User: The target is eukaryotic translation initiation factor 4E-2 from Trichinella, possibly just one domain of it: MKHKQKSKSYKLKEAWTMWIWKSDVAASYINWEQNLTKLEKVQTAEDFWELYRKLPKASELPVNEQLFLFKRSIVPIWNDPENLDGSRITLKVERQVDNGQQSDSYWHELVAAALDGRFGWCDTYVNGVSVSSYLSWIKLSIWVRACEGVAIHWMIRLAASRLLGCNIDDMMVLKDTSKKFCKW
The starting design is a 64-residue minibinder: MPAPATPEERREARREEREAEAAARASGPIRQLIRSFNAIIEKDGGITLEQAEYLWEALDRLSQ

Folding the sequences together gives this model.
């Protein structure tokens, strides 16, 4: 089938930046951002999906590597001003489910939802999304900026569960205010 | 024109801008609705799926 080039660009509501984190034995817990590499900042859907095709799928991501898709120039670390006192909404997918296809599908749907602003009224609270590869599971995360109380987290979990087709009860909220979450 | 902002100052300015935009979007009725659901969650340790759907639909209506 012939690759079809789009006839016009679809400009995203805001710029997005893809980052990769790779474990390095030489890096300390304190300097974990040294393992973080900015890949590309994209302004259009076409540029994003071209980048996405070059990257490993969730199931192909090497163990201990992570991908981050974040709004504008927000750095995907706990001490970026936009992430302070924030939370992560996480979903763990066992690595063997559907030979990795479930995690691949969830990651694809999650990045598409982020780019399209599919979290409704709560979209402005979503700073980014990430996928992390571990030995036994793939962890998907939605990074949520500080908000008053937890009702907004419930709304984001509801939206994500419907978009992914997963059970809302499998989505856990983690308060992301310490280095111990960055140790993974 | 003032001196160019440092990277840290630019990050903080962006955070402040996002917070101001969120506050401006949170009308009185929307803020009250969110606070009432926060109170329910604090009291009960959570909400049902039915309650979450109600909140979603109410936020959607109030944000029109």
């Amino acid at each position: 089938m012939k690759h079809k080039q789009k006839s016009k660009s679809y400009k995203l509501k805001e710029a997005w930046t893809m980052w990769i984190w790779k474990s390095d034995v030489a890096a300390s817990y304190i300097n974990w951002e040294q393992n973080l590499t900015k890949l590309e900042k994209v302004q259009t859907a076409e540029d994003f999906w071209e980048l996405y095709r070059k990257l490993p799928k969730a199931s192909e991501l090497p163990v201990n590597e992570q991908l981050f898709l974040f709004k504008r120039s927000i750095v995907p670390i706990w001490n970026d001003p936009e992430n302070l006192d924030g939370s992560r909404i996480t979903l763990k997918v066992e690595r063997q489910v559907d030979n990795g296809q479930q995690s691949d599908s969830y990651w694809h749907e999650l990045v598409a939802a982020a780019l399209d602003g599919r979290f409704g009224w709560c979209d402005t609270y979503v700073n980014g999304v990430s996928v992390s590869s571990y030995l036994s599971w793939i962890k998907l995360s939605i990074w949520v900026r500080a908000c008053e109380g937890v009702a907004i987290h419930w709304m984001i979990r509801l939206a994500a569960s419907r978009l992914l087709g997963c059970n809302i009860d499998d989505m856990m909220v983690l308060k992301d205010t310490s280095k111990k979450f960055c140790k993974w | 024109m003032p001196a160019p902002a440092t990277p840290e100052e630019r990050r903080e300015a962006r955070r402040e801008e996002r917070e101001a935009e969120a506050a401006a979007r949170a009308s009185g009725p929307i803020r009250q609705l969110i606070r009432s659901f926060n109170a329910i969650i604090e009291k009960d340790g959570g909400i049902t799926l039915e309650q979450a759907e109600y909140l979603w639909e109410a936020l959607d209506r109030l944000s029109q």
What is the site like?

Reply: It includes a helical stretch of the target with Val150, Ala151, Trp154, Met155, Leu158 and Arg162, loop residues such as Trp121 and Glu148, and a patch from Pro81 to Asp85. The starting design has no reliable placement on the target. All structures and binding effects here are computed, not measured.

User: What happens with E16L, R18I and A26L?

Reply: This candidate comes out far ahead in the prediction and becomes the template, the design that further replacements build on. It now has a defined pose. Ile18, in the binder's first helix, rests against target Pro81 and Glu82, and Leu26, in the following loop, meets target Trp121 and Glu148. Leu16 makes no lasting contact. The new nonpolar packing plausibly helps, though no replacement can be credited individually.

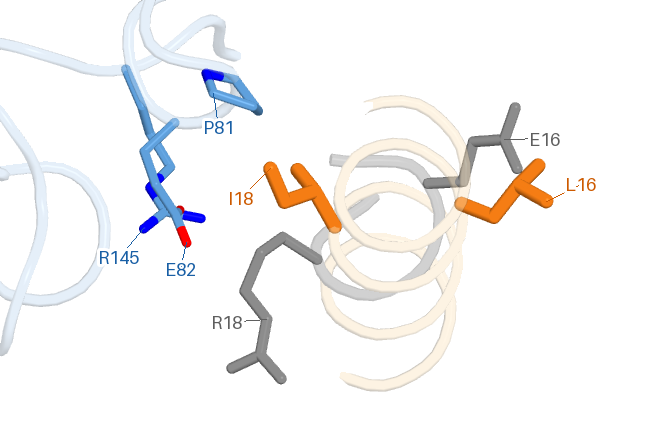
R18I and E16L near target Pro81, Glu82 and Arg145, with the binders overlaid, old side chains gray, new ones orange and target residues blue. Each close-up shows one of several predicted models, with close polar atoms joined by dashes; the description keeps to bonds found in a majority of the models.

User: And I30L, N38V and E53Y?

Reply: The predicted loss is large, and no dependable pose remains. In the template, second-helix Ile30 touches target Trp121, while Asn38 hydrogen-bonds to the backbone of target Glu148, Val150 and Ala151. Third-helix Glu53 forms a salt bridge with target Arg162. Valine's side chain cannot hydrogen-bond and tyrosine lacks the charge, so either could contribute.

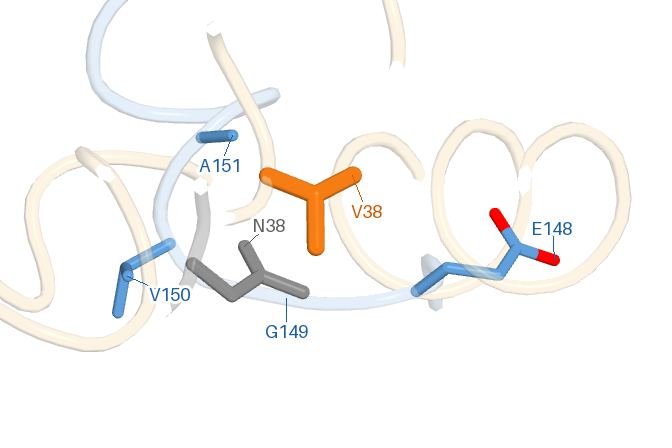
N38V overlaid on the template's pose, beside target Glu148 through Ala151.

User: How about A23E with N38D?

Reply: It underperforms in silico. Position 23 has no persistent contact before or after. Asp38 keeps the hydrogen bonds to target Val150 and Ala151 but loses the one to Glu148, and binder Leu26 and Ile34 also leave Glu148. Aspartate lacks asparagine's hydrogen-bond donor and brings negative charge near a glutamate, which may explain this.

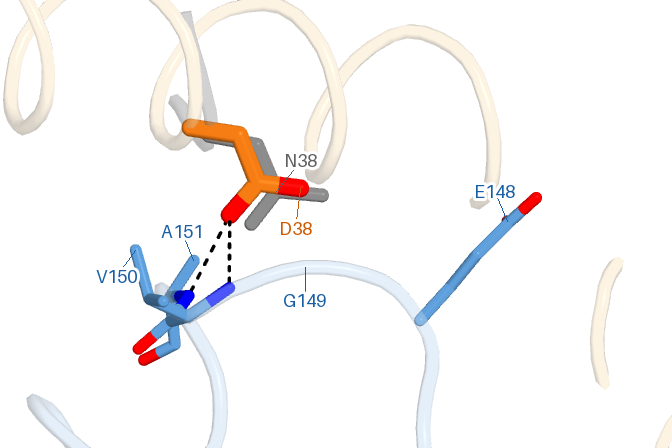
N38D with target Glu148, Gly149, Val150 and Ala151.

User: What if N38D comes with R25G?

Reply: The calculation strongly disfavors that pair, and the binder's placement becomes uncertain. First-helix Arg25 lies against target Trp121 and Thr124 in the template. Glycine removes that side chain and tends to loosen helices, which may compound the altered hydrogen bonding at position 38.

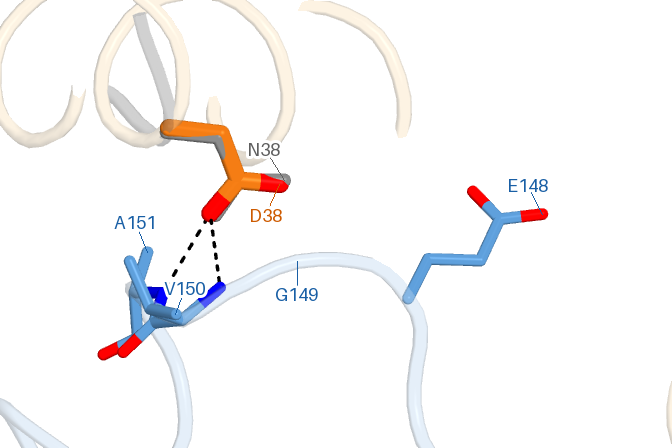
N38D alongside target residues Glu148 to Ala151.

User: What do I30Y and I41L do?

Reply: They come out far behind in the prediction, without a settled pose. Binder Ile30 contacts target Trp121, and Ile41, further along the second helix, fits against target Val150, Ala151 and Trp154. Tyrosine is bulkier and leucine branches differently, so shape may matter at either spot.

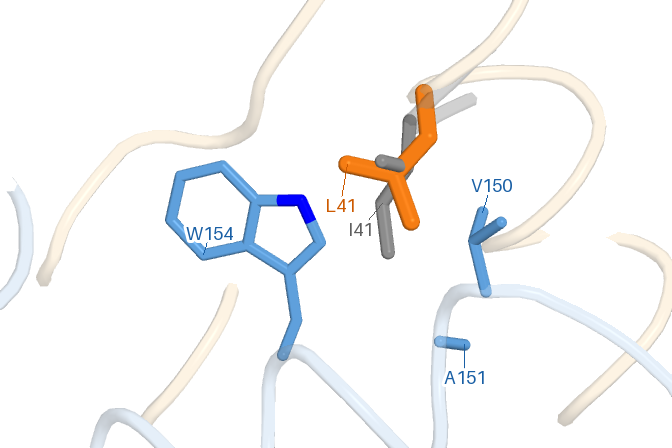
I41L beside target Val150, Ala151 and Trp154.

User: And I34A with L59S?

Reply: A large predicted loss follows, with no reliable pose. Binder Ile34 and Leu59 reach target Trp121 from the second and third helices, and Ile34 also touches Glu148. Both replacements are smaller and serine is polar, probably leaving the tryptophan ring poorly covered.

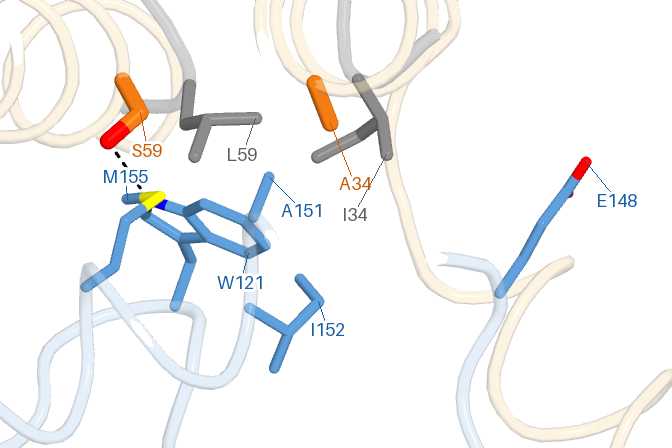
I34A and L59S among target Trp121, Glu148, Ala151, Ile152 and Met155.

User: How do N38H and S63W fare?

Reply: They underperform badly in silico, and no clear placement emerges. Histidine can hydrogen-bond, but its ring may not reproduce Asn38's fit to the target backbone. Ser63, at the end of the binder's third helix, already touches target Trp121, so a tryptophan there may be crowded.

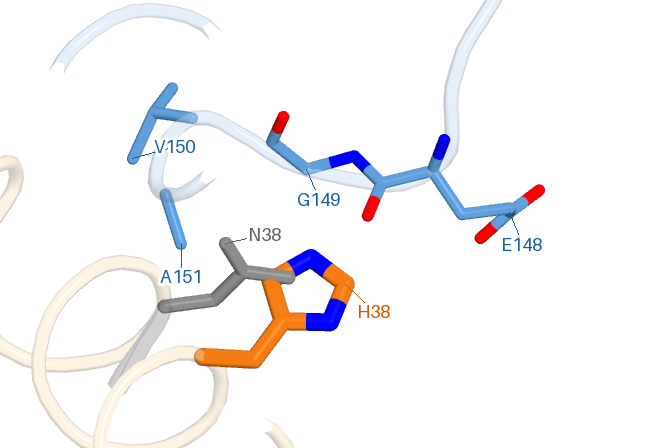
N38H next to target Glu148, Gly149, Val150 and Ala151.

User: What about L26F, I30L and N38F?

Reply: This candidate is heavily disfavored by the calculation and has no trustworthy pose. Binder Leu26 and Ile30 both lean on target Trp121, and both change shape here. Phenylalanine at 38 also substitutes a bulky nonpolar ring for the amide that bonds to the target backbone. Their separate effects are unknown.

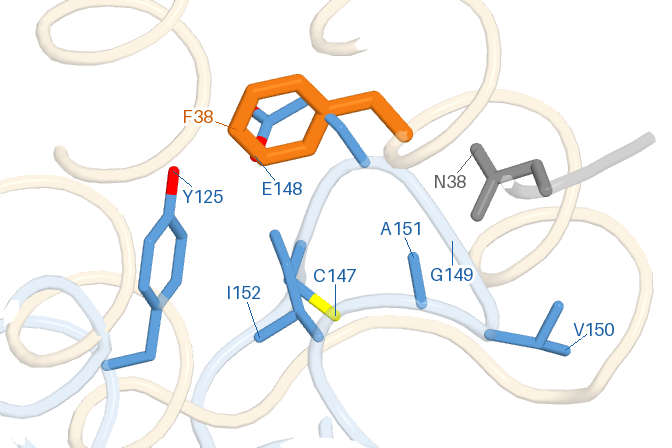
N38F overlaid on the template's pose, near target Tyr125 and Cys147 through Ile152.

User: And R11Q, L26F and I47M?

Reply: The prediction puts them far behind, with the pose unresolved. In the template, binder Arg11 touches target Pro81, Leu26 meets Trp121 and Glu148, and Ile47, in the loop before the third helix, rests on Trp154. Phenylalanine may be too large at 26, or flexible methionine may fit less snugly at 47.

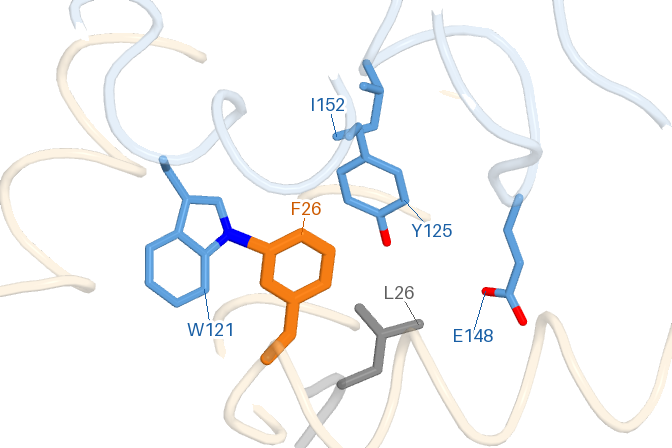
L26F with target Trp121, Tyr125, Glu148 and Ile152.

User: What comes of I18L, I41L and I47W?

Reply: They bring a large predicted loss and leave no convincing pose. Binder Ile18 contacts target Pro81 and Glu82, while Ile41 and Ile47 share target Trp154. All three positions stay hydrophobic, which suggests that hydrophobicity is not enough without suitable size and branching.

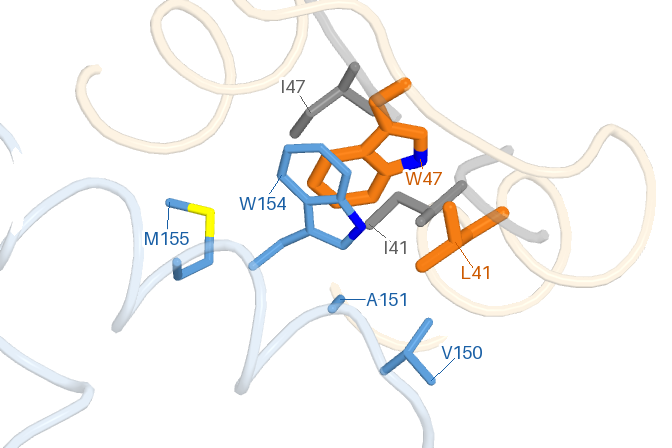
I41L and I47W near target Val150, Ala151, Trp154 and Met155.

User: How about E21N and A22G?

Reply: The calculation disfavors them. These first-helix positions only graze the target in the template, Glu21 at Arg145 and Ala22 at Glu148, and neither replacement keeps a stable contact. Binder Ile18 also loses target Pro81, and Asn38 loses its packing against Val150. Asparagine and glycine are poor helix formers, so the effect may be indirect.

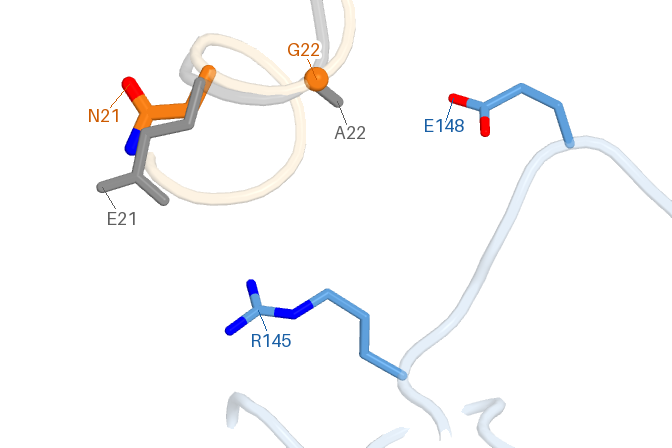
E21N and A22G near target Arg145 and Glu148.

User: And R11L with E21R?

Reply: This candidate comes out behind in the prediction. Binder Leu11 keeps target Pro81 and adds Leu84. Arg21 gains a salt bridge to target Glu82 but sits near the like-charged Arg145, while binder Arg14 moves away from that residue. With these offsetting changes, the contacts do not clearly explain the loss.

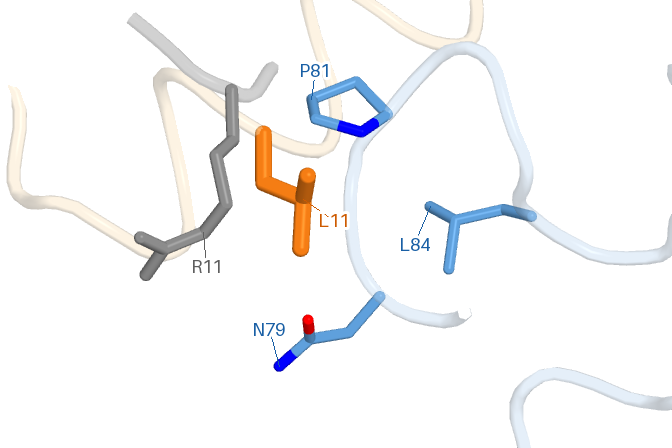
R11L beside target Asn79, Pro81 and Leu84.

User: What happens with R25G and E42R?

Reply: The pair underperforms by a wide margin in silico, with no secure placement. Glycine again removes binder Arg25's packing against target Trp121 and Thr124, whereas second-helix Glu42 only brushes target Val150. Both candidates containing R25G lose their pose, which casts suspicion on glycine without isolating it.

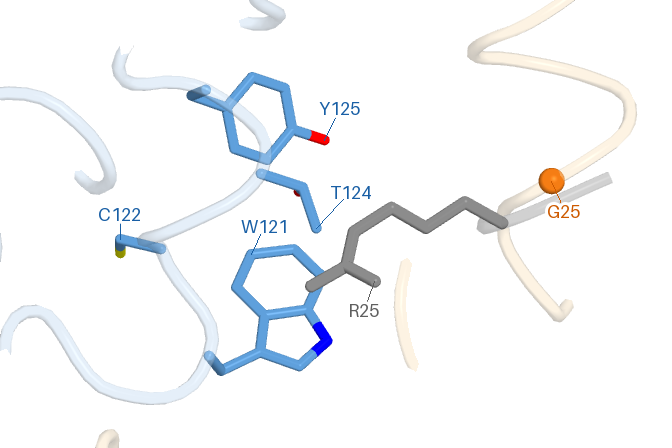
R25G with target Trp121, Cys122, Thr124 and Tyr125.

User: What about L59V and Q64R?

Reply: The predicted gain is large, and this becomes the template. Binder Val59 keeps leucine's contact with target Trp121 and adds Met155, while terminal Arg64, like the glutamine, makes no sustained contact. Elsewhere, binder Arg15 gains packing against target Leu84 and a salt bridge to Asp85, and Arg35 reaches Glu148. Binder Arg25 leaves Trp121, Leu26 leaves Glu148, and Arg14 moves away from Arg145. The shorter valine may let the helices settle better, though Arg64 could also contribute.

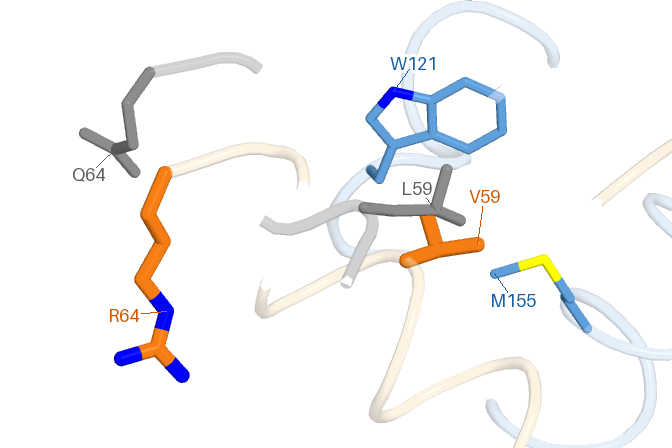
L59V and Q64R, with target Trp121 and Met155.

User: And E19I, N38D and V59L?

Reply: They fall far behind the template in the prediction. Ile19 removes a negative charge near target Asp85 but makes no steady contact. Asp38 again loses the hydrogen bond to target Glu148, and Leu59 gives up Met155. Packing also disappears between binder Arg35 and target Glu148, Glu53 and Leu158, and Leu55 and Ala151. That fits a preference for Asn38 and Val59, without separating them.

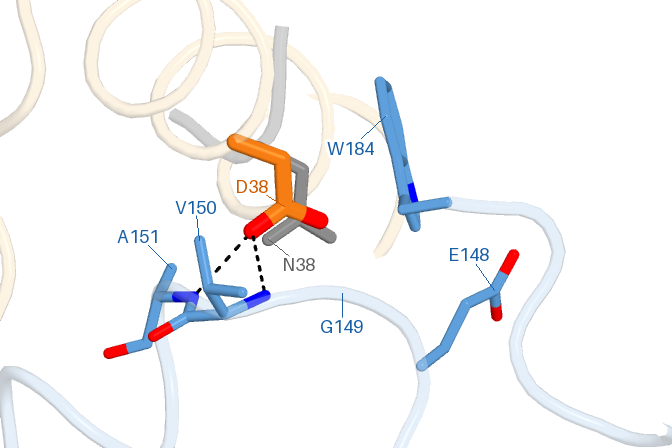
N38D near target Glu148 through Ala151 and Trp184.

User: How do I18E, L26I and I47T fare?

Reply: They are strongly disfavored by the calculation, and the pose shifts. Binder Glu18 loses target Pro81 and Glu82, perhaps repelled by the latter. Ile26 loses Trp121, although Thr47 still touches Trp154. Binder Arg15 also parts from target Leu84 and Asp85, and Arg35 from Glu148, suggesting that the first helix has lost its footing.

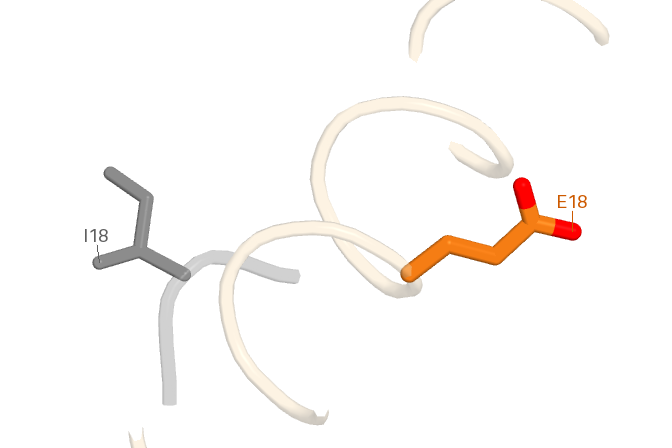
I18E with the old binder overlaid on the new pose and no target residue close enough to draw.

User: What about E19I with A23E?

Reply: The prediction is essentially level, so the template stays. Ile19 removes the like-charge pairing with target Asp85 and only skims Asp85 and Ala146. Glu23, where alanine had no stable contact, grazes target Glu148, and binder Arg11 gains Leu84. These positions seem peripheral, which points to the accompanying replacements in the earlier losses involving E19I or A23E.

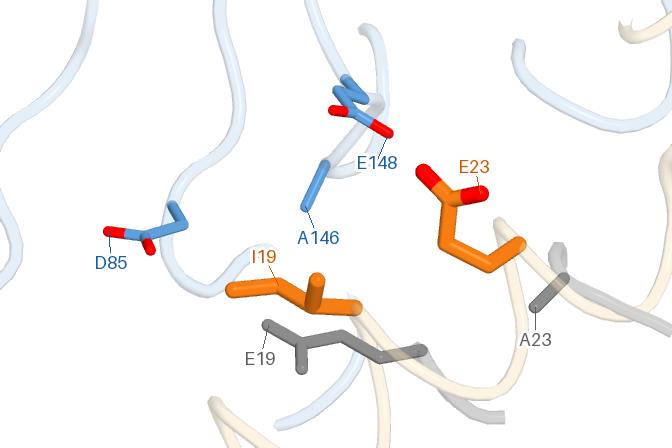
E19I and A23E near target Asp85, Ala146 and Glu148.

User: Which design is best overall, and what does this target want?

Reply: The best carries E16L, R18I, A26L, L59V and Q64R, and comes out far ahead of the start in the prediction, with a confidently modelled interface: MPAPATPEERREARRLEIEAEAAARLSGPIRQLIRSFNAIIEKDGGITLEQAEYLWEAVDRLSR

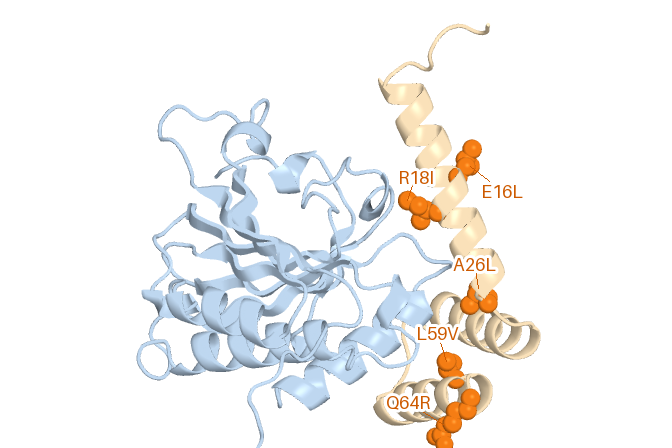
The final complex, with the target pale blue, the binder pale orange and side chains that differ from the start as orange spheres.

The predictions favor well-fitted nonpolar side chains around the target's two tryptophans. Binder Leu26, Ile30 and Val59, joined by small Ser63, cover Trp121, while Ile41 and Ile47 meet Trp154. Binder Leu55 and Val59 touch target Met155, and Trp56 spans Phe119, Gly120, Met155, Leu158 and Ala159, although positions 55 and 56 are never varied. Binder Ile18 supplies packing at target Pro81 and Glu82.

Among polar contacts, they favor Asn38, whose neutral amide bonds to the backbone of target Glu148, Val150 and Ala151. The best model also pairs opposite charges: binder Arg15 with target Asp85, Arg35 with Glu148, and Glu53 with Arg162.

The calculations argue against replacing Asn38, putting glycine in the first helix or an acid at 18, trimming Ile34 and position 59 to alanine and serine, and adding bulky rings at 26, 30, 47 or 63. Even exchanges between leucine and isoleucine deserve caution. Because every candidate combines replacements, these are patterns in the predictions, and each residue's individual share remains uncertain.